The target is cysteine dioxygenase.

Target sequence: MNSDSDLQIAGDILEVQHLLQPAREHPATVSEFVGLARSIAADRARWADLVRYDSASRWYHRLHQGPGYEVWLLSWVPGQGSGLHDHGGSAGVLTVLEGELTERTERGARSLGTGAQRAFAPGYVHEVVNDSLEPAVSLHVYYPGLTEMPMHATQAAAATAVDAAHAADPTAVDTVPA

Starting minibinder sequence: SEEAQYNELLKDPEIRDYVKRNRKMVLNIYRFIRKKTSDEAEILRELYKTIYKLYKHEAARLARAGGRRRRRRRRR

Modelled complex:
Amino acid sequence: MNSDSDLQIAGDILEVQHLLQPAREHPATVSEFVGLARSIAADRARWADLVRYDSASRWYHRLHQGPGYEVWLLSWVPGQGSGLHDHGGSAGVLTVLEGELTERTERGARSLGTGAQRAFAPGYVHEVVNDSLEPAVSLHVYYPGLTEMPMHATQAAAATAVDAAHAADPTAVDTVPA
Amino acid sequence: SEEAQYNELLKDPEIRDYVKRNRKMVLNIYRFIRKKTSDEAEILRELYKTIYKLYKHEAARLARAGGRRRRRRRRR
Repeated sequence: MNSDSDLQIAGDILEVQHLLQPAREHPATVSEFVGLARSIAADRARWADLVRYDSASRWYHRLHQGPGYEVWLLSWVPGQGSGLHDHGGSAGVLTVLEGELTERTERGARSLGTGAQRAFAPGYVHEVVNDSLEPAVSLHVYYPGLTEMPMHATQAAAATAVDAAHAADPTAVDTVPA
Repeated sequence: SEEAQYNELLKDPEIRDYVKRNRKMVLNIYRFIRKKTSDEAEILRELYKTIYKLYKHEAARLARAGGRRRRRRRRR
């Protein structure tokens, strides 16, 4: 039952394994973190019963914090969003566990259905929003673990199917991972 | 209207308590749906579907957690 995951690499250079010679005691490459996220996603016992939904902002929960990376679980009722942000010096992998999310960047918007994955380099600027009518759940891996999440000014733009459907979400002060 | 839509949800006794406890969330979702359509019947249909899914999620979670926490036998 291996599915073709919708893995997409965004941002700049990623670590390449041939440049990292020492053995590691934890995942270190984008490929390893993509696999880790898929493994967690497939093991619903690790996350499904933890999920809650919050009315004021996205609900979030840290599943793992350790050397080299963190893993976060987030939920999104319709209309909730992260605001435009980056992750400082951390790279990341976003995985949609349930529902659908929309990622918006300067270049446009992308729909992310259940099972979709996005990897991003340090400094990658994006916004994630639940622009659907269904609740959504996502898993976020950050390596190294988050120490900052700078917010950027969000530019609202007319929603079009061609240029990307999107709506600016003024929850920009949200400090949770996205 | 917002109040009318909220009151329609309260007519379903299965979700009534959930809706009351989560009034702010319900109204926020209503406002989000209203941005997408002005058809009041469509708004209520979508709002009800969304709230019901959230309610079922919480009910299942609480039933599982409550079953473990409330199992109190061993009282002799």

Every structure and every shift in binding described here is a computational prediction, unconfirmed by measurement.

Problem: In the starting design, the first running best, the binder's Lys36 forms a salt bridge with the target's Asp131, hydrogen-bonds to its backbone and rests against Leu133. Would the binder be predicted to bind better or worse after K36H?

Solution: Worse, apparently. His36 only grazes Asp131. Histidine is shorter than lysine and mostly uncharged, so it probably cannot supply the same reach or charge pairing. Lys36 stays.

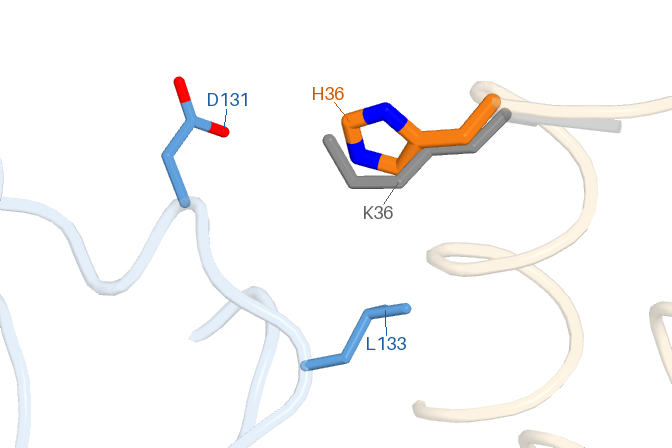
K36H beside the target's Asp131 and Leu133, with the old side chain gray, the new one orange and target residues blue. Dashes in these pictures mark polar contacts in a single prediction; only those that persist from model to model count as bonds in the text.

Problem: The binder's Asp17 has no lasting contact with the target, while its Phe32 lies against the target's Pro78, Gly79, Asp131 and Leu133. After D17S and F32H, is the binder expected to attach better than before?

Solution: Yes, it is predicted to attach better, and this design becomes the running best. Ser17 also stays clear of the target. His32 gives up Leu133 but keeps the other contacts and hydrogen-bonds to the backbone of Asp131 and Ser132. The binder's Ile33 now meets Leu133, and its Lys36 nestles against Asp131. A polar ring plausibly suits this exposed backbone, though neither change is tested alone.

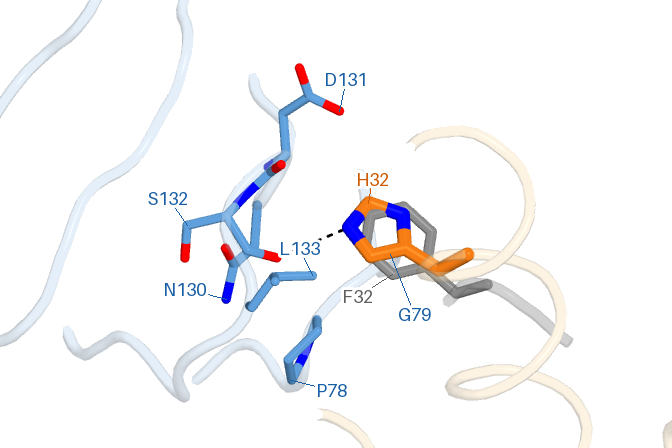
F32H among the target's Pro78, Gly79, Asp131, Ser132 and Leu133.

Problem: The binder's Lys36 holds the target's Asp131 and Leu133, and its Arg61 lies against the target's Arg52, positive beside positive. Does combining K36L with R61E improve predicted binding, or is it a liability?

Solution: It is a serious predicted liability, and both changes are dropped. The variant cannot be placed reliably on the target. Glutamate looks a natural partner for Arg52, but leucine cannot form the salt bridge to Asp131. That loss may contribute, although the two effects cannot be separated.

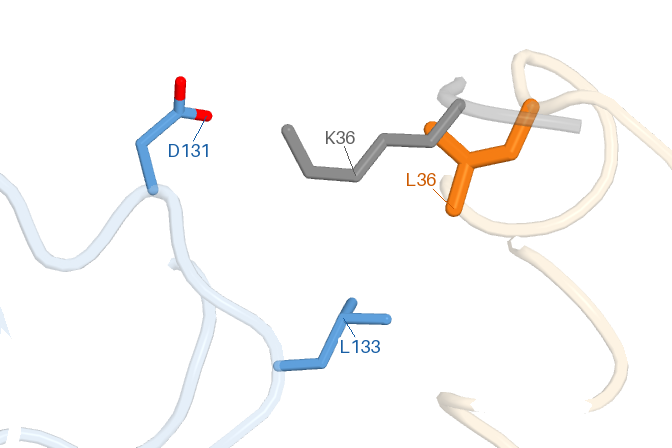
K36L near the target's Asp131 and Leu133, with the variant overlaid on the earlier design's pose.

Problem: The binder's Lys53 forms a salt bridge with the target's Glu134. How does the K53R variant compare with the running best in predicted affinity?

Solution: It matches the running best closely and is not adopted. Arg53 keeps the salt bridge and also touches the target's Pro135. Either long, positive side chain seems to serve, and the added contact brings no evident gain.

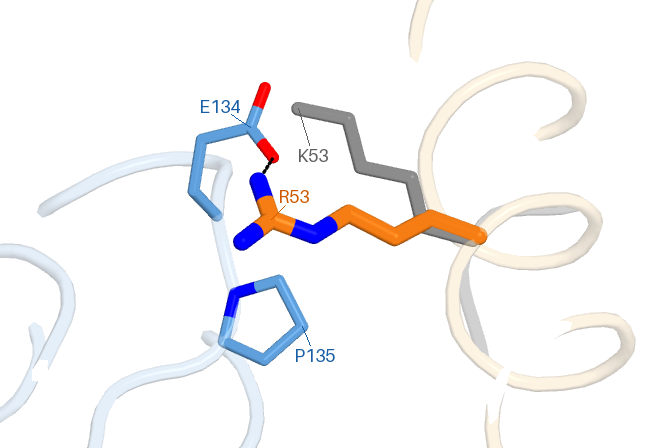
K53R with the target's Glu134 and Pro135.

Problem: The binder's Ile33 rests against the target's Leu133. Is I33D predicted to compromise recognition of the target?

Solution: Yes, severely, and no dependable binding arrangement emerges. Aspartate puts a charge where a hydrophobic side chain meets a leucine, which is probably costly, and it may also unsettle the binder's second helix. Ile33 remains.

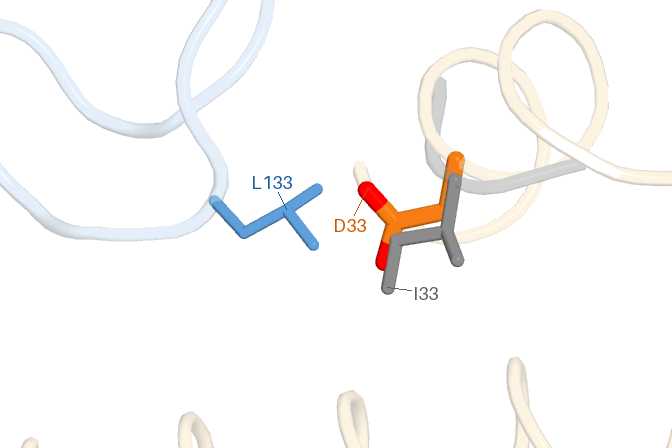
I33D near the target's Leu133, with the variant superimposed on the earlier design's pose.

Problem: The binder's Met25 lies across the target's Ser55 and Val77, and its Lys53 pairs with the target's Glu134. In the model, do M25S and K53E together weaken or strengthen the association?

Solution: They are predicted to weaken it greatly and are discarded. Ser25 touches Ser55 but no longer reaches Val77. Glu53 touches the target's Pro135 and has no salt bridge to Glu134, whose charge it now shares. Lost hydrophobic contact, the reversed charge or both could be responsible.

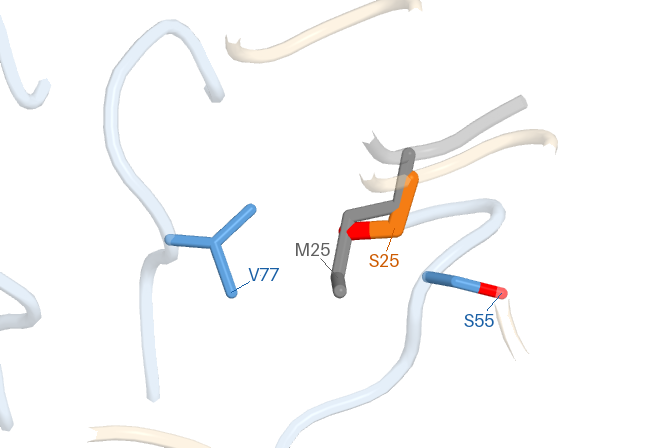
M25S beside the target's Ser55 and Val77.

Problem: The binder's Met25, against the target's Ser55 and Val77, now changes on its own. Would you expect the binder to bind better or worse after M25Y?

Solution: Far worse, according to the prediction, so Met25 stays. Tyr25 still touches both target residues, and the binder's Glu46 ends up near the target's Glu134, negative beside negative. The contacts do not fully explain so large a drop. Perhaps a bulky, rigid ring seats the binder less comfortably than flexible methionine does.

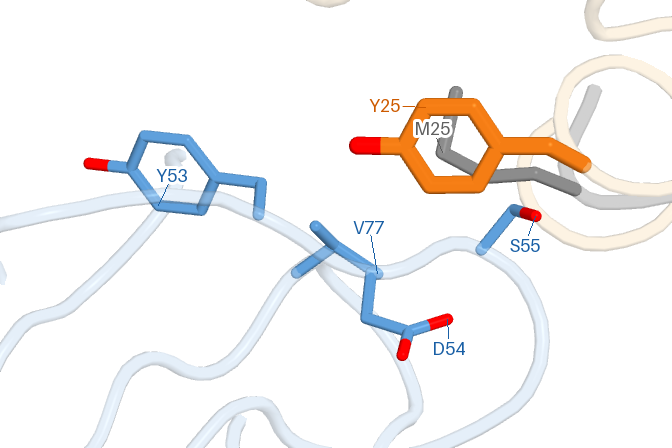
M25Y with the target's Tyr53, Asp54, Ser55 and Val77.

Problem: The binder's Tyr48, in its third helix, makes no persistent contact with the target. Can you say whether, after Y48H, the binder is predicted to attach better than before?

Solution: No, it is expected to attach about as before, and Tyr48 is kept. His48 does not engage the target either, which probably explains why the change matters so little.

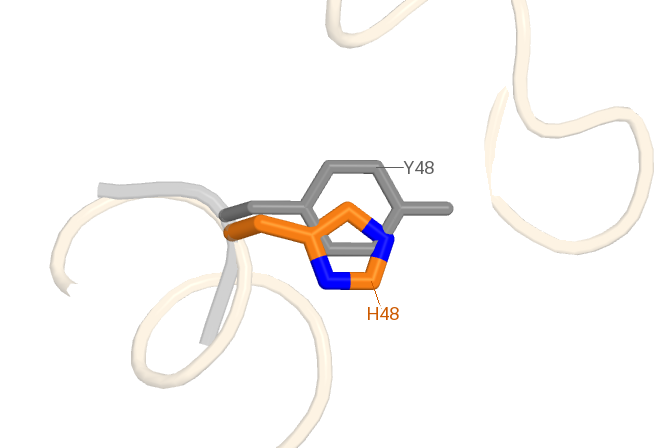
Y48H, with no target residue near enough to be drawn.

Problem: The binder's His57 hydrogen-bonds to the backbone of the target's Val51 and sits against both Val51 and Tyr53. Does H57I improve computed binding, or is it a liability?

Solution: It is a predicted liability, so His57 stays. Ile57 retains only the contact with Tyr53. Its side chain cannot hydrogen-bond, and losing the hold on Val51 is the likely cost.

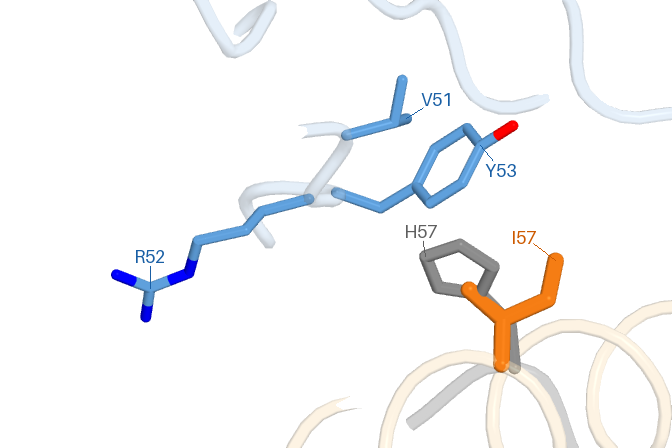
H57I beside the target's Val51, Arg52 and Tyr53.

Problem: The binder's Arg64 leans on the target's Asp49 and forms a salt bridge with it. How does the R64K variant's expected affinity compare with that of the running best?

Solution: The two are closely matched in the prediction, and Arg64 is retained. Lys64 preserves both the contact and the salt bridge, suggesting that either positive side chain suits Asp49.

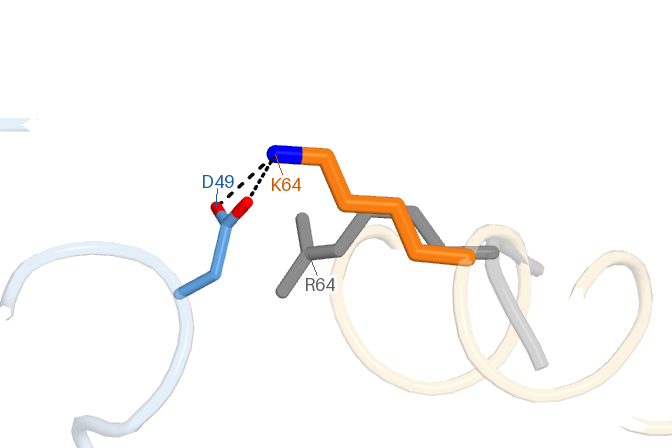
R64K with the target's Asp49.

Problem: The binder's Leu54 sits among the target's Tyr53, Val77 and Pro135. Is L54Q expected to compromise recognition?

Solution: Yes, predicted recognition suffers badly, and the variant finds no trustworthy position on the target. Those target residues form a hydrophobic patch, where glutamine's polar amide would probably be buried without hydrogen-bonding partners. Leu54 stays.

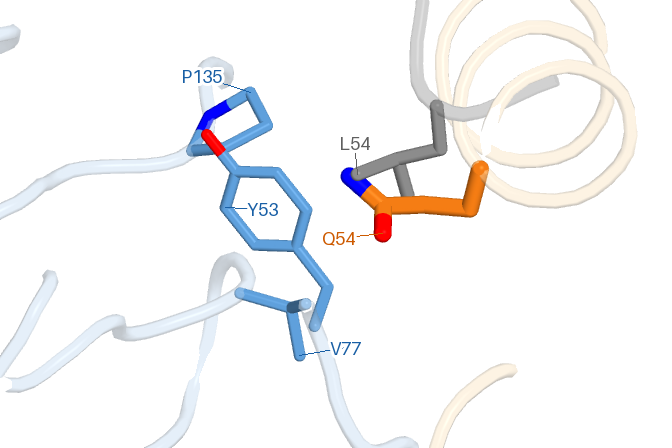
L54Q among the target's Tyr53, Val77 and Pro135.

Problem: The binder's Asn22 just brushes the target's Ser55, while its Met25 covers Ser55 and Val77. Does the variant with N22L and M25I weaken or strengthen the modelled association?

Solution: It weakens the modelled association sharply, leaving the binder's placement uncertain, and neither change is kept. Isoleucine is hydrophobic but shorter than methionine and branched near the backbone, so it may fit poorly. Leu22 could also be at fault.

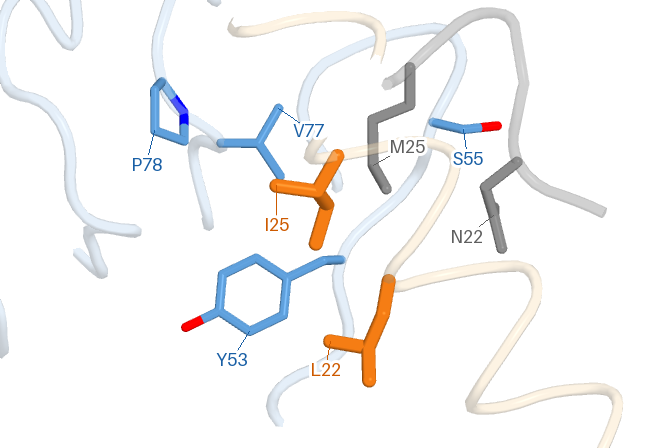
M25I and N22L near the target's Tyr53, Ser55, Val77 and Pro78, with the variant overlaid on the earlier design's pose.

Problem: The binder's Lys53 pairs with the target's Glu134, and its Arg61 lies against the target's similarly charged Arg52. Would predicted binding be better or worse after K53F and R61Q?

Solution: Neither, it should be similar, so the running best stands. Phe53 trades the salt bridge for contact with the target's Tyr53 and Pro135, which the binder's Thr50 now touches too. Gln61 stays against Arg52 without the charge repulsion. Gains and losses may cancel, or neither position may matter much. At least in this combination, the salt bridge to Glu134 appears dispensable.

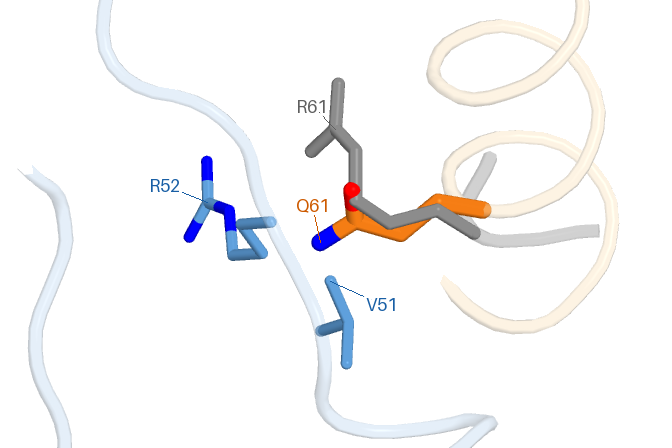
R61Q beside the target's Val51 and Arg52.

Problem: The binder's Met25 meets the target's Ser55 and Val77, and one helical turn along, its Ile29 touches the target's Pro78. After M25V and I29A, is the binder predicted to attach better than before?

Solution: No, it is expected to attach far less well, with no convincing bound arrangement, and both changes are set aside. Each shortens a hydrophobic side chain, probably leaving gaps against the target. Their separate costs are unknown.

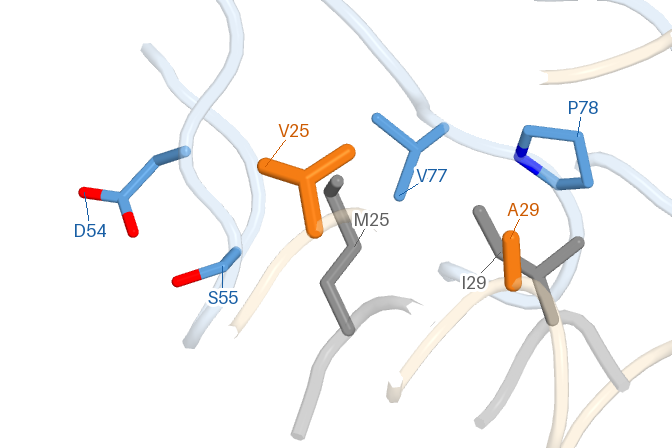
M25V and I29A with the target's Asp54, Ser55, Val77 and Pro78.

Problem: The binder's Asn22 skims the target's Ser55, and its Leu54 fills the patch formed by the target's Tyr53, Val77 and Pro135. Does pairing N22S with L54V improve expected binding, or is it a liability?

Solution: It is a predicted liability and is not carried forward. Ser22 makes no lasting target contact, and Val54 keeps Tyr53 and Pro135 but loses Val77. Valine may be too short to fill the patch, though the change at position 22 could share the blame.

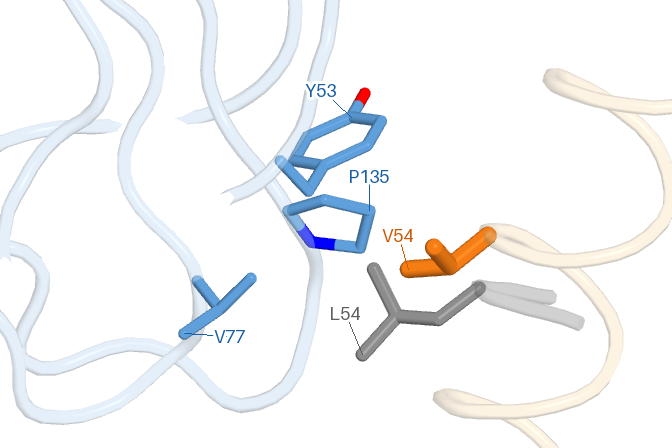
L54V among the target's Tyr53, Val77 and Pro135.

Problem: The binder's Thr50 touches the target's Pro78 and hydrogen-bonds to the backbone of the target's Leu133. How does the T50I variant compare with the running best in computed affinity?

Solution: It is predicted to outperform the running best and takes its place. Ile50 gives up the hydrogen bond and lies against both Pro78 and Leu133. Elsewhere, the binder's Asn22 settles against the target's Ser55, its Ile33 leaves Leu133, and its Lys36 sits less snugly on Asp131 while keeping the salt bridge. Hydrophobic contact between a proline and a leucine seems worth more here than the hydrogen bond.

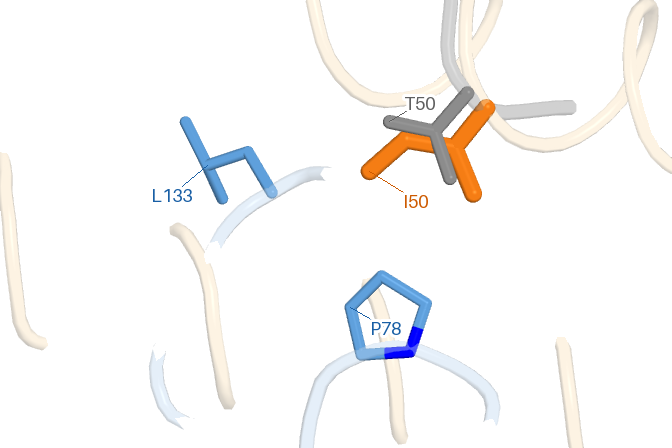
T50I with the target's Pro78 and Leu133.

The best design overall carries D17S, F32H and T50I. It is predicted to bind better than the starting design, with a confidently modelled interface.

Final sequence: SEEAQYNELLKDPEIRSYVKRNRKMVLNIYRHIRKKTSDEAEILRELYKIIYKLYKHEAARLARAGGRRRRRRRRR

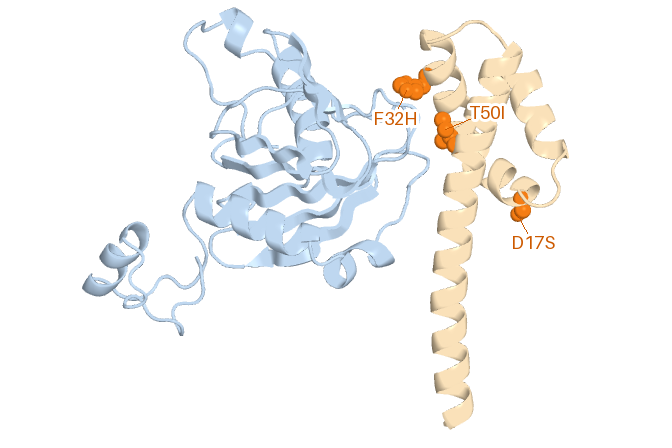
The whole final complex, with the target pale blue, the binder pale orange and the side chains that differ from the start as orange spheres.

The predictions favor a binder whose second and third helices cover the target's loop residues Tyr53, Val77, Pro78, Leu133 and Pro135 with well-fitted hydrophobic side chains. The binder's Met25, Ile29, Ile50 and Leu54 form this core. Every design that replaces Met25 or Leu54 fares worse, although several carry a second change.

Around the core, the predictions favor polar side chains with specific partners. These are the binder's His32 by the target's Ser132 backbone, its Lys36 paired with the target's Asp131, and its His57 bonded to the target's Val51 backbone. Arginine or lysine serves at binder position 64, opposite the target's Asp49. Binder positions 48, 53 and 61 appear more forgiving, though both designs with glutamate at 53 or 61, each alongside another change, fare poorly.

The predictions argue against a bulky ring at binder position 25, aspartate at 33, a polar side chain at 54, shrinking the hydrophobic core, and giving up the polar interactions at 36 and 57.